# Mutating a nanobody against an Aquimarina HAD family hydrolase

The target was a HAD family hydrolase from Aquimarina: MKKNKLYAIADLDGAFIKKIRVNSHSEVQKYIDKMHLKGISLSAWELSTSKRRLSKKLLSELESLISNNSHKLNKTDLLAFKKLLDKLKKYPAADGMIVVNQYFDTFLRELIPSKIWVAMGGTINK

The starting nanobody, numbered sequentially along its chain, was: QVQLVESGGGLVQAGGSLRLSCAASGSISGIFQTGWYRQAPGKERELVAAIYFGVITIYADSVKGRFTISRDNAKNTVYLQMNSLKPEDTAVYYCNFRRNNPRGGEYSIDDYWGKGTPVTVSS

This is the structural model for those sequences.
């Protein structure tokens, strides 16, 4: 049986744990239910196999958020953010959204407008 | 509060290898950078290697190709594999975690440091 669907597994705050390849969404739900019985609450979403990139508008808005907060950052921090943005330009959008969801949320959650946050795959209720 | 404990330092001959470990305890919420700095006598503390966002690695030019930083998220432990050691690598090595502490749209950046682990590379 070929496994042809790729899912990201994360905790309930969206922090990435791993990718899994499965044949159906029900296999992901079984994995989530199994982990829940062990006291571990997870979330999941399907990753696209498309080579589509994140939009220029979104990337520009992320660059602006970094620039507007640059006074709080040292040189190494700024280099790391630049490298992250360069990687986001090269990722398929679904993989890039894992990185954005995990790390820009941790750093920029309160500064990202809710509309942009939801478009990036984040939750506005937490 | 985050507490950092380094281990793995020591005396080694040039060309040898060491693996440093940094175990973190306490709350790691908001940690965006984990890394290693070093300080030789009479010199300023300098970056050796860092992992940002779990995916971006940065190395000092003097250690590229010889040192590898890695992380075990299950153990909240950061490692520095140091190969092909040179006498110039002699220093006290410090583990560093950086935390972003958001406060209603305002951020403060906190640095946490271990006590350091000495590394001596003899000729």
């Amino acid at each position: 049986m070929k496994k042809n669907k790729l899912y990201a597994i994360a905790d309930l705050d969206g922090a990435f744990i791993k990718k899994i390849r499965v044949n159906s969404h029900s296999e992901v739900q079984k994995y989530i239910d199994k982990m829940h019985l062990k006291g571990i609450s997870l979330s999941a979403w399907e990753l696209s196999t498309s080579k589509r990139r994140l939009s220029k508008k979104l990337l520009s808005e992320l660059e602006s958020l970094i620039s507007n907060n640059s006074h709080k950052l040292n040189k190494t921090d700024l280099l790391a953010f630049k490298k992250l943005l360069d990687k986001l330009k090269k990722y398929p959008a679904a993989d890039g959204m894992i990185v954005v969801n995990q790390y820009f949320d941790t750093f920029l959650r309160e500064l990202i407008p809710s509309k942009i946050w939801v478009a990036m795959g984040g939750t506005i209720n937490k | 509060q985050v507490q950092l404990v380094e281990s793995g330092g020591g005396l080694v001959q040039a060309g040898g290898s060491l693996r440093l470990s940094c175990a973190a305890s306490g709350s790691i919420s908001g940690i965006f950078q984990t890394g290693w700095y070093r300080q030789a006598p009479g010199k300023e503390r300098e970056l050796v290697a860092a992992i940002y966002f779990g995916v971006i690695t940065i190395y000092a030019d003097s250690v590229k190709g010889r040192f590898t930083i890695s992380r075990d998220n299950a153990k909240n432990t950061v490692y520095l594999q140091m190969n092909s050691l040179k006498p110039e690598d002699t220093a006290v090595y410090y583990c560093n975690f950086r935390r972003n502490n958001p406060r209603g749209g305002e951020y403060s950046i906190d640095d946490y440091w271990g006590k350091g682990t000495p590394v001596t590379v003899s000729s």

All structures and effects on binding came from a model's predictions, and none was measured.

## Variant 1: Tyr52Lys and Phe53Leu

With Tyr52Lys and Phe53Leu, the modelled interface deteriorated sharply. In the nanobody's CDR2 loop, Tyr52 had rested against target Thr76, Asp77 and Ala80 and hydrogen-bonded to Asp77. Its neighbour Phe53 had covered a largely hydrophobic target patch of Ala80, Phe81, Leu84 and Tyr103.

The model could not place the variant reliably, so its contacts were unknown. Losing both aromatic rings probably removed important packing, although the mutations could not be judged separately. The starting design remained the current lead.

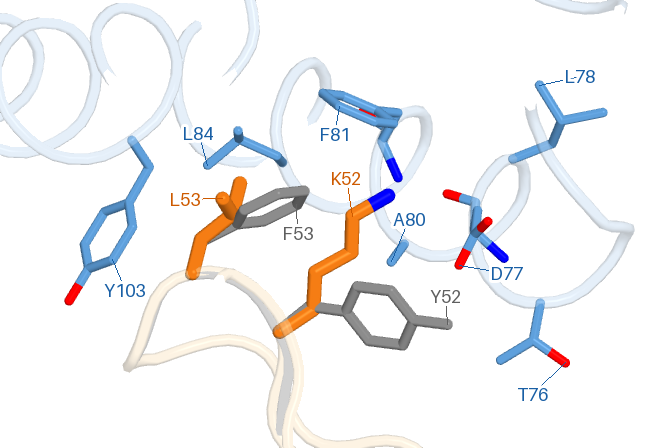
Tyr52Lys and Phe53Leu, with old side chains in gray, new ones in orange and target residues, including Asp77, Phe81 and Tyr103, in blue. Throughout, dashed lines are the polar contacts of just the one model drawn; a bond that most other predictions lack is treated as absent in the text.

## Variant 2: Gly54Val

Gly54Val made the nanobody far less likely to bind, by the model, and was discarded. This CDR2 glycine had only grazed target Tyr103, and no dependable complex emerged with valine. So slight a contact explained little. The loop may have needed a backbone shape that glycine allows, or lacked room for a branched side chain.

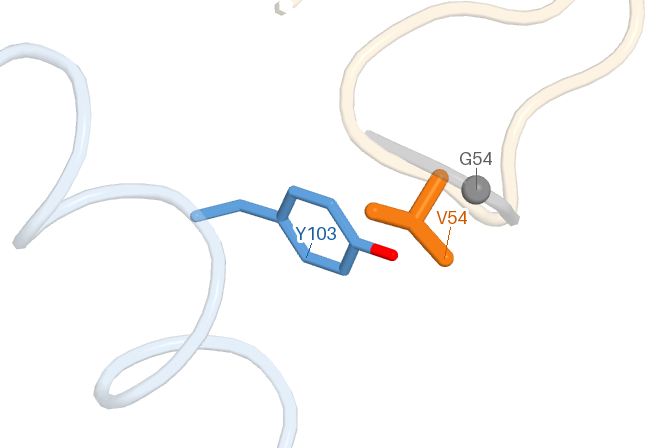
Gly54Val, shown with target Tyr103.

## Variant 3: Val55Gly and Tyr107Gly

Pairing Val55Gly with Tyr107Gly caused a large deterioration in the modelled interface, and neither was kept. Val55 in CDR2 had merely brushed target Leu84 and Lys87. Binder Tyr107, in CDR3, had lain against target Phe107 and hydrogen-bonded to the target backbone at Phe107 and Glu110.

The variant's placement was uncertain. Glycine could supply neither the tyrosine's ring nor its hydroxyl, and may also have loosened both loops.

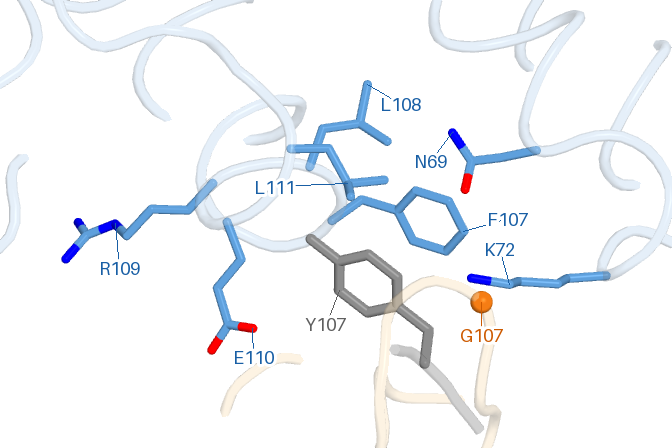
Tyr107Gly, with target residues including Lys72, Phe107 and Glu110.

## Variant 4: Tyr52Ile and Tyr107Ser

The variant carrying Tyr52Ile and Tyr107Ser was much less likely to bind, by the model, so the current lead stood. Isoleucine had no polar group to replace binder Tyr52's hydrogen bonding to target Asp77. Serine retained a hydroxyl in CDR3 but lacked the ring that had met target Phe107. Either loss could have explained why no convincing arrangement was found.

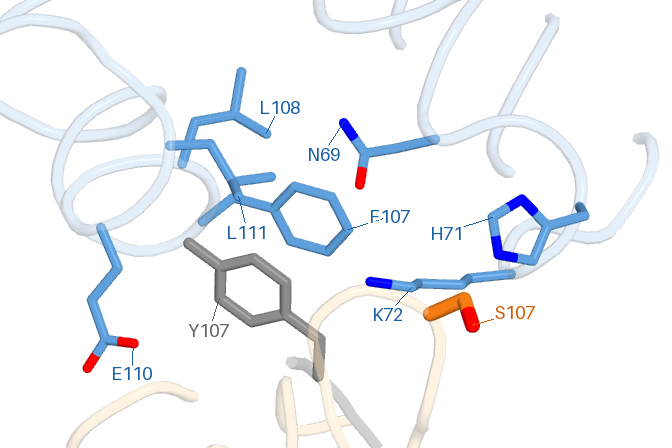
Tyr107Ser, with target residues including Asn69, Phe107 and Glu110.

## Variant 5: Arg98Ser and Gly105Tyr

Arg98Ser and Gly105Tyr, both in CDR3, made the modelled interface much worse and were dropped. Binder Arg98 had formed a salt bridge with target Asp77, while Gly105 had scarcely reached target Glu110. The new complex was too uncertain to interpret. Short, neutral serine could not preserve the charge pair, and a bulky tyrosine might also have distorted the loop.

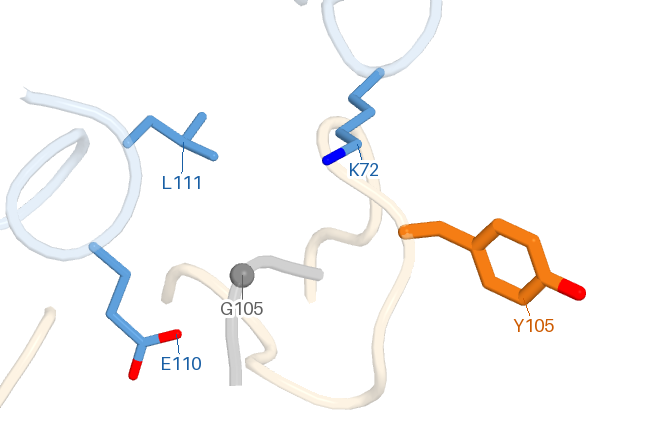
Gly105Tyr, shown with target Lys72, Glu110 and Leu111.

## Variant 6: Phe53Ile and Asn100Arg

After Phe53Ile and Asn100Arg, predicted binding became far less likely, leaving the current lead unchanged. Binder Phe53 had occupied the patch around target Phe81 and Leu84, and Asn100 in CDR3 had touched target Phe107. The model settled on no trustworthy placement. Branched isoleucine may have been a poor substitute for a flat ring, or the long, charged arginine may have fitted badly beside a hydrophobic residue.

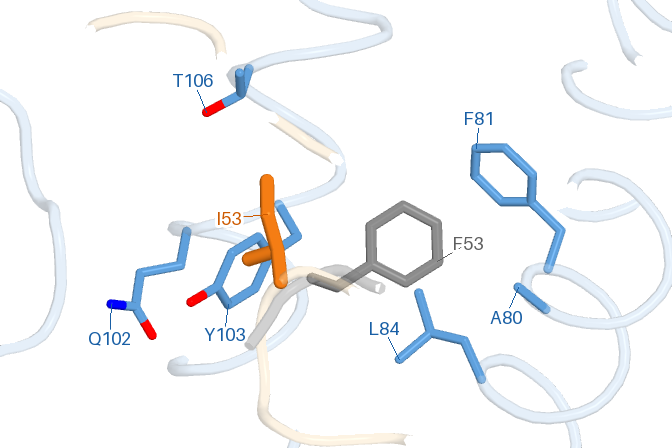
Phe53Ile, with target residues including Phe81, Leu84 and Tyr103.

## Variant 7: Glu106Arg

With Glu106Arg, the modelled interface improved. The CDR3 glutamate had made no consistent target contact, whereas arginine lay against target Glu110 and formed a salt bridge with it. Next door, binder Tyr107 gained packing against target Asn69 and a hydrogen bond from its own backbone to target Lys72.

Reversing the charge near an acidic target residue plausibly helped, as may the altered seating of the loop. This variant became the current lead.

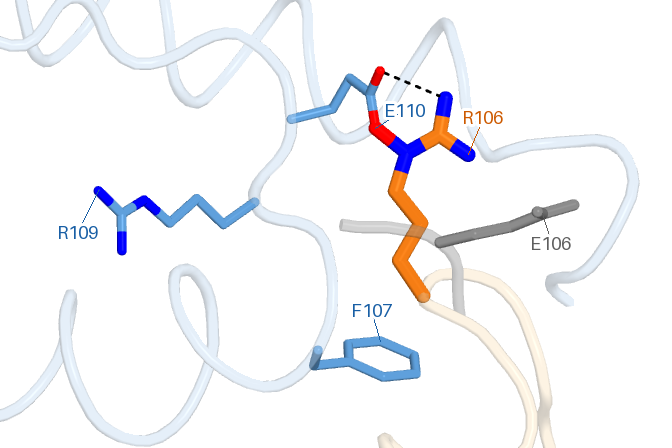
Glu106Arg, shown with target Phe107, Arg109 and Glu110.

## Variant 8: Pro102Phe and Tyr107Phe

Pro102Phe and Tyr107Phe made the nanobody more likely to bind, by the model. In CDR3, Pro102 had only skimmed target Thr106, but Phe102 reached target Leu65 and Phe107. Binder residue 107, now without its hydroxyl, nestled against target Leu65, Asn69, Leu73 and Phe81, and its backbone hydrogen-bonded to Asn69 as well as Lys72. Binder Ile109 also gained contact with target Leu73.

In exchange, binder Arg106 lost its packing and salt bridge with target Glu110, and binder Phe53 lost a backbone hydrogen bond to target Tyr103. Broader hydrophobic packing apparently outweighed these losses. Both mutations joined Glu106Arg in the current lead, their separate contributions unknown.

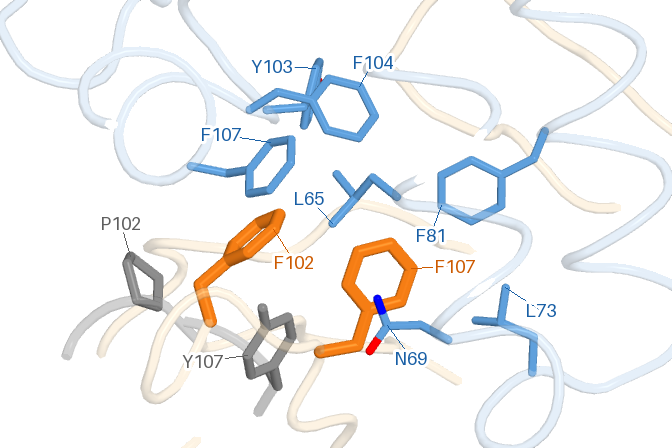
Pro102Phe and Tyr107Phe, with target residues including Leu65, Leu73, Phe81 and Phe107.

## Variant 9: Thr34Met and Arg98Lys

Introducing Thr34Met and Arg98Lys led to a steep deterioration of the modelled interface, and both were set aside. Thr34 in CDR1 had no regular target partner, while binder Arg98 had paired with target Asp77. Lysine preserved the positive charge, yet the variant could not be positioned with confidence. Arginine's reach and forked hydrogen-bonding group may have mattered, but the methionine could equally have been responsible.

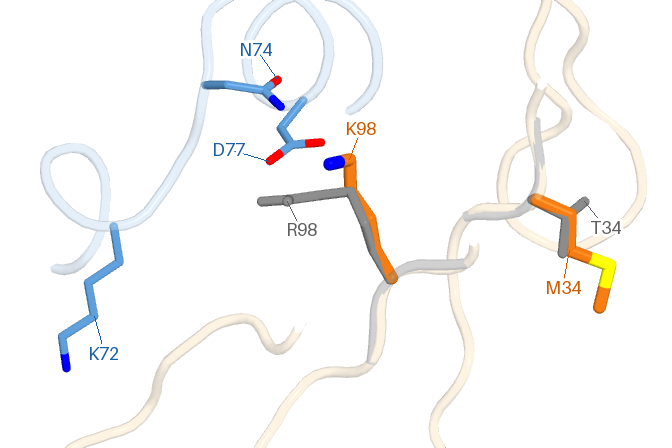
Arg98Lys and Thr34Met, shown with target Lys72, Asn74 and Asp77.

## Variant 10: Thr34Met and Arg103Asn

Combined with Arg103Asn in CDR3, Thr34Met gave a variant far less likely to bind, by the model, and the current lead was retained. Neither original residue had steadily touched the target, and the new complex was unreliable, so contacts offered no explanation. Methionine's presence in both this variant and the previous one suggested that it disturbed the nanobody's own packing, though it was never tested alone.

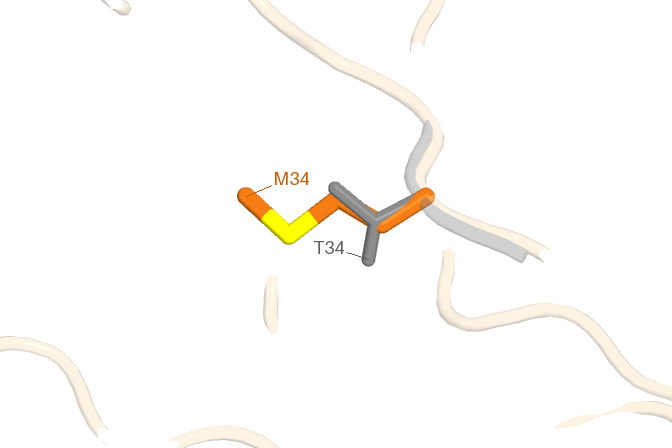
Thr34Met, with no target residue close enough to be drawn.

## Variant 11: Tyr52Pro and Phe107Tyr

Under Tyr52Pro and Phe107Tyr, the modelled interface deteriorated greatly, and neither was carried forward. No clear binding geometry emerged. Proline removed the side chain that had hydrogen-bonded to target Asp77 and may have bent CDR2. Tyrosine returned a hydroxyl to a ring that now sat among target Leu65, Leu73 and Phe81. Earlier leads had tolerated Tyr107, however, which made proline the likelier main cause.

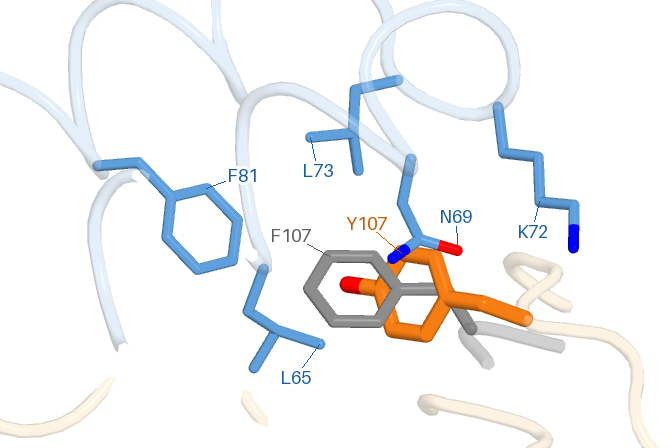
Phe107Tyr, with target residues including Leu65, Leu73 and Phe81.

## Variant 12: Phe53Asp

Phe53Asp alone left the nanobody much less likely to bind, by the model, and was rejected. The binder's ring had been surrounded by target Ala80, Phe81, Leu84, Tyr103 and Phe104. With aspartate, the model found no credible fit. A small, charged side chain would have left this patch poorly filled and been costly to strip of water, suggesting that Phe53 served as a hydrophobic anchor.

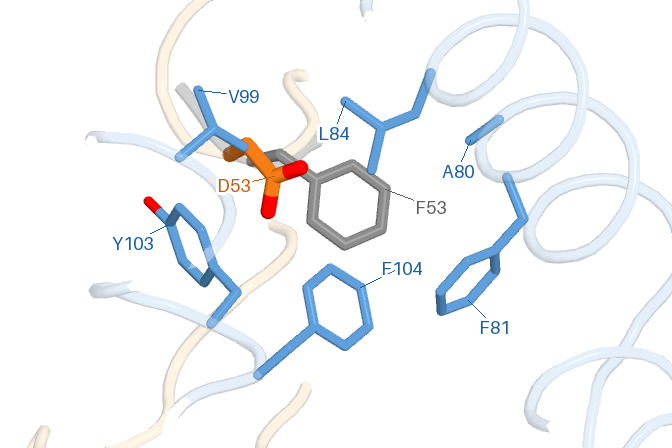
Phe53Asp, with target residues including Phe81, Leu84, Tyr103 and Phe104.

## Variant 13: Val55Gly and Phe102Tyr

Val55Gly together with Phe102Tyr severely worsened the modelled interface, so the current lead stayed. Binder Val55 had by now come to rest on target Val99, and binder Phe102 on target Leu65 and Phe107. The variant's own contacts could not be established. Glycine may have cost CDR2 packing and rigidity, while the added hydroxyl may have suited its nonpolar surroundings poorly.

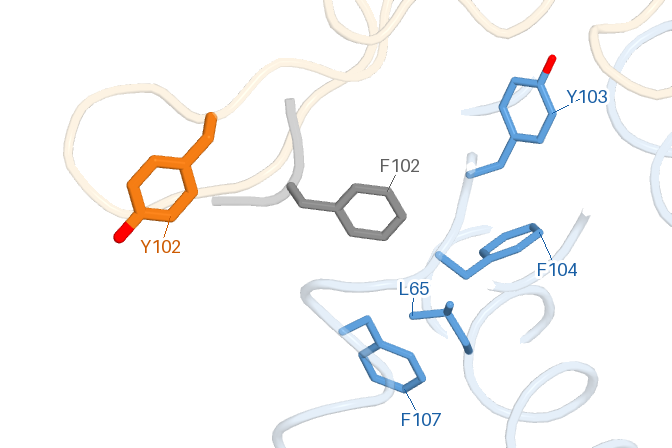
Phe102Tyr, shown with target Leu65, Tyr103, Phe104 and Phe107.

## Variant 14: Ile56Val and Asp110Val

Ile56Val and Asp110Val improved the modelled interface, and both entered the current lead. In CDR2, the smaller Val56 met the same target residues as isoleucine had: Ala80, Lys83, Leu84 and Lys87. Binder position 110, in CDR3, made no lasting target contact before or after.

The contacts did not explain the gain, particularly as binder Arg106 now approached the like charge of target Lys72. A subtle change in loop shape or overall charge was possible.

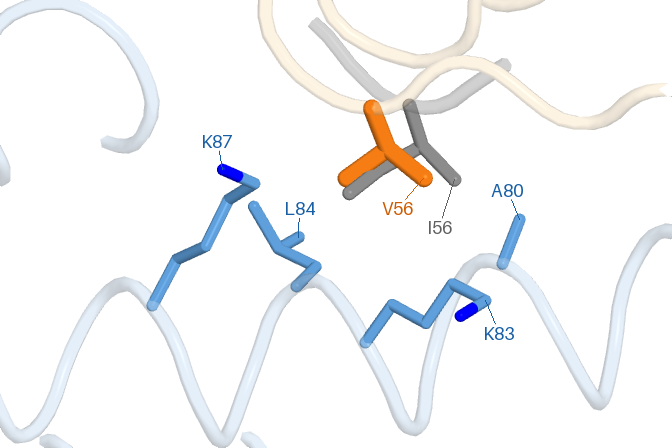
Ile56Val, shown with target Ala80, Lys83, Leu84 and Lys87.

## Variant 15: Phe32Met and Arg106Lys

With Phe32Met and Arg106Lys, the nanobody was less likely to bind, by the model, and the pair was not kept. In CDR1, Phe32 had leaned on target Tyr103, whereas Met32 touched target Phe81. Binder Lys106 avoided arginine's close approach to target Lys72 but found no steady partner.

Binder Gly105 and Phe107 both lost backbone hydrogen bonds to target Asn69, and the latter also lost contact with target Phe81. Methionine may have competed for that surface, or lysine may have shifted CDR3.

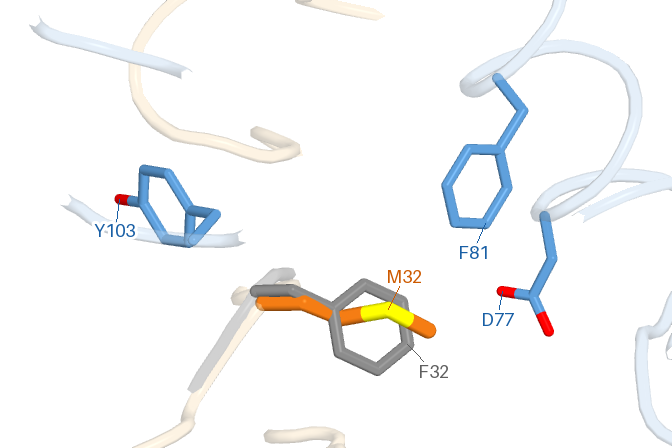
Phe32Met, shown with target Asp77, Phe81 and Tyr103.

## The resulting design

Variant 14 was the best overall, carrying Ile56Val, Pro102Phe, Glu106Arg, Tyr107Phe and Asp110Val. By the model, it was far more likely to bind than the starting nanobody, and its interface was predicted with confidence.

Its sequence was: QVQLVESGGGLVQAGGSLRLSCAASGSISGIFQTGWYRQAPGKERELVAAIYFGVVTIYADSVKGRFTISRDNAKNTVYLQMNSLKPEDTAVYYCNFRRNNFRGGRFSIVDYWGKGTPVTVSS

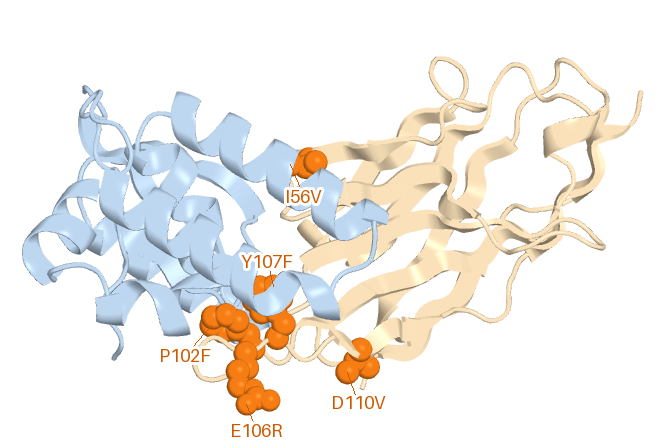
The whole final complex, with the target in pale blue, the binder in pale orange and side chains that differ from the start as orange spheres.

## What this target wants from a binder

The predictions favored aromatic rings on the target's hydrophobic helical surface. Binder Phe53 covered target Phe81, Leu84, Tyr103 and Phe104, and binder Phe107 covered target Leu65, Leu73 and Phe81. Binder Phe102 ended up against target Thr106 and Phe107, and binder Phe32 against target Tyr103. Aliphatic side chains at binder positions 55, 56 and 58 extended this packing.

The favored designs also kept binder Tyr52 and Arg98 as polar partners for target Asp77, and the best held the CDR3 backbone against target Asn69 and Lys72. Arginine was preferred to glutamate at binder position 106, although its salt bridge did not persist.

The clearest things to avoid in the binder, by the model, were aspartate at 53 and valine in place of Gly54. Evidence from paired mutations also argued against methionine at 34, glycine at 55, and replacing Tyr52, Arg98 or the interface phenylalanines, even with similar residues.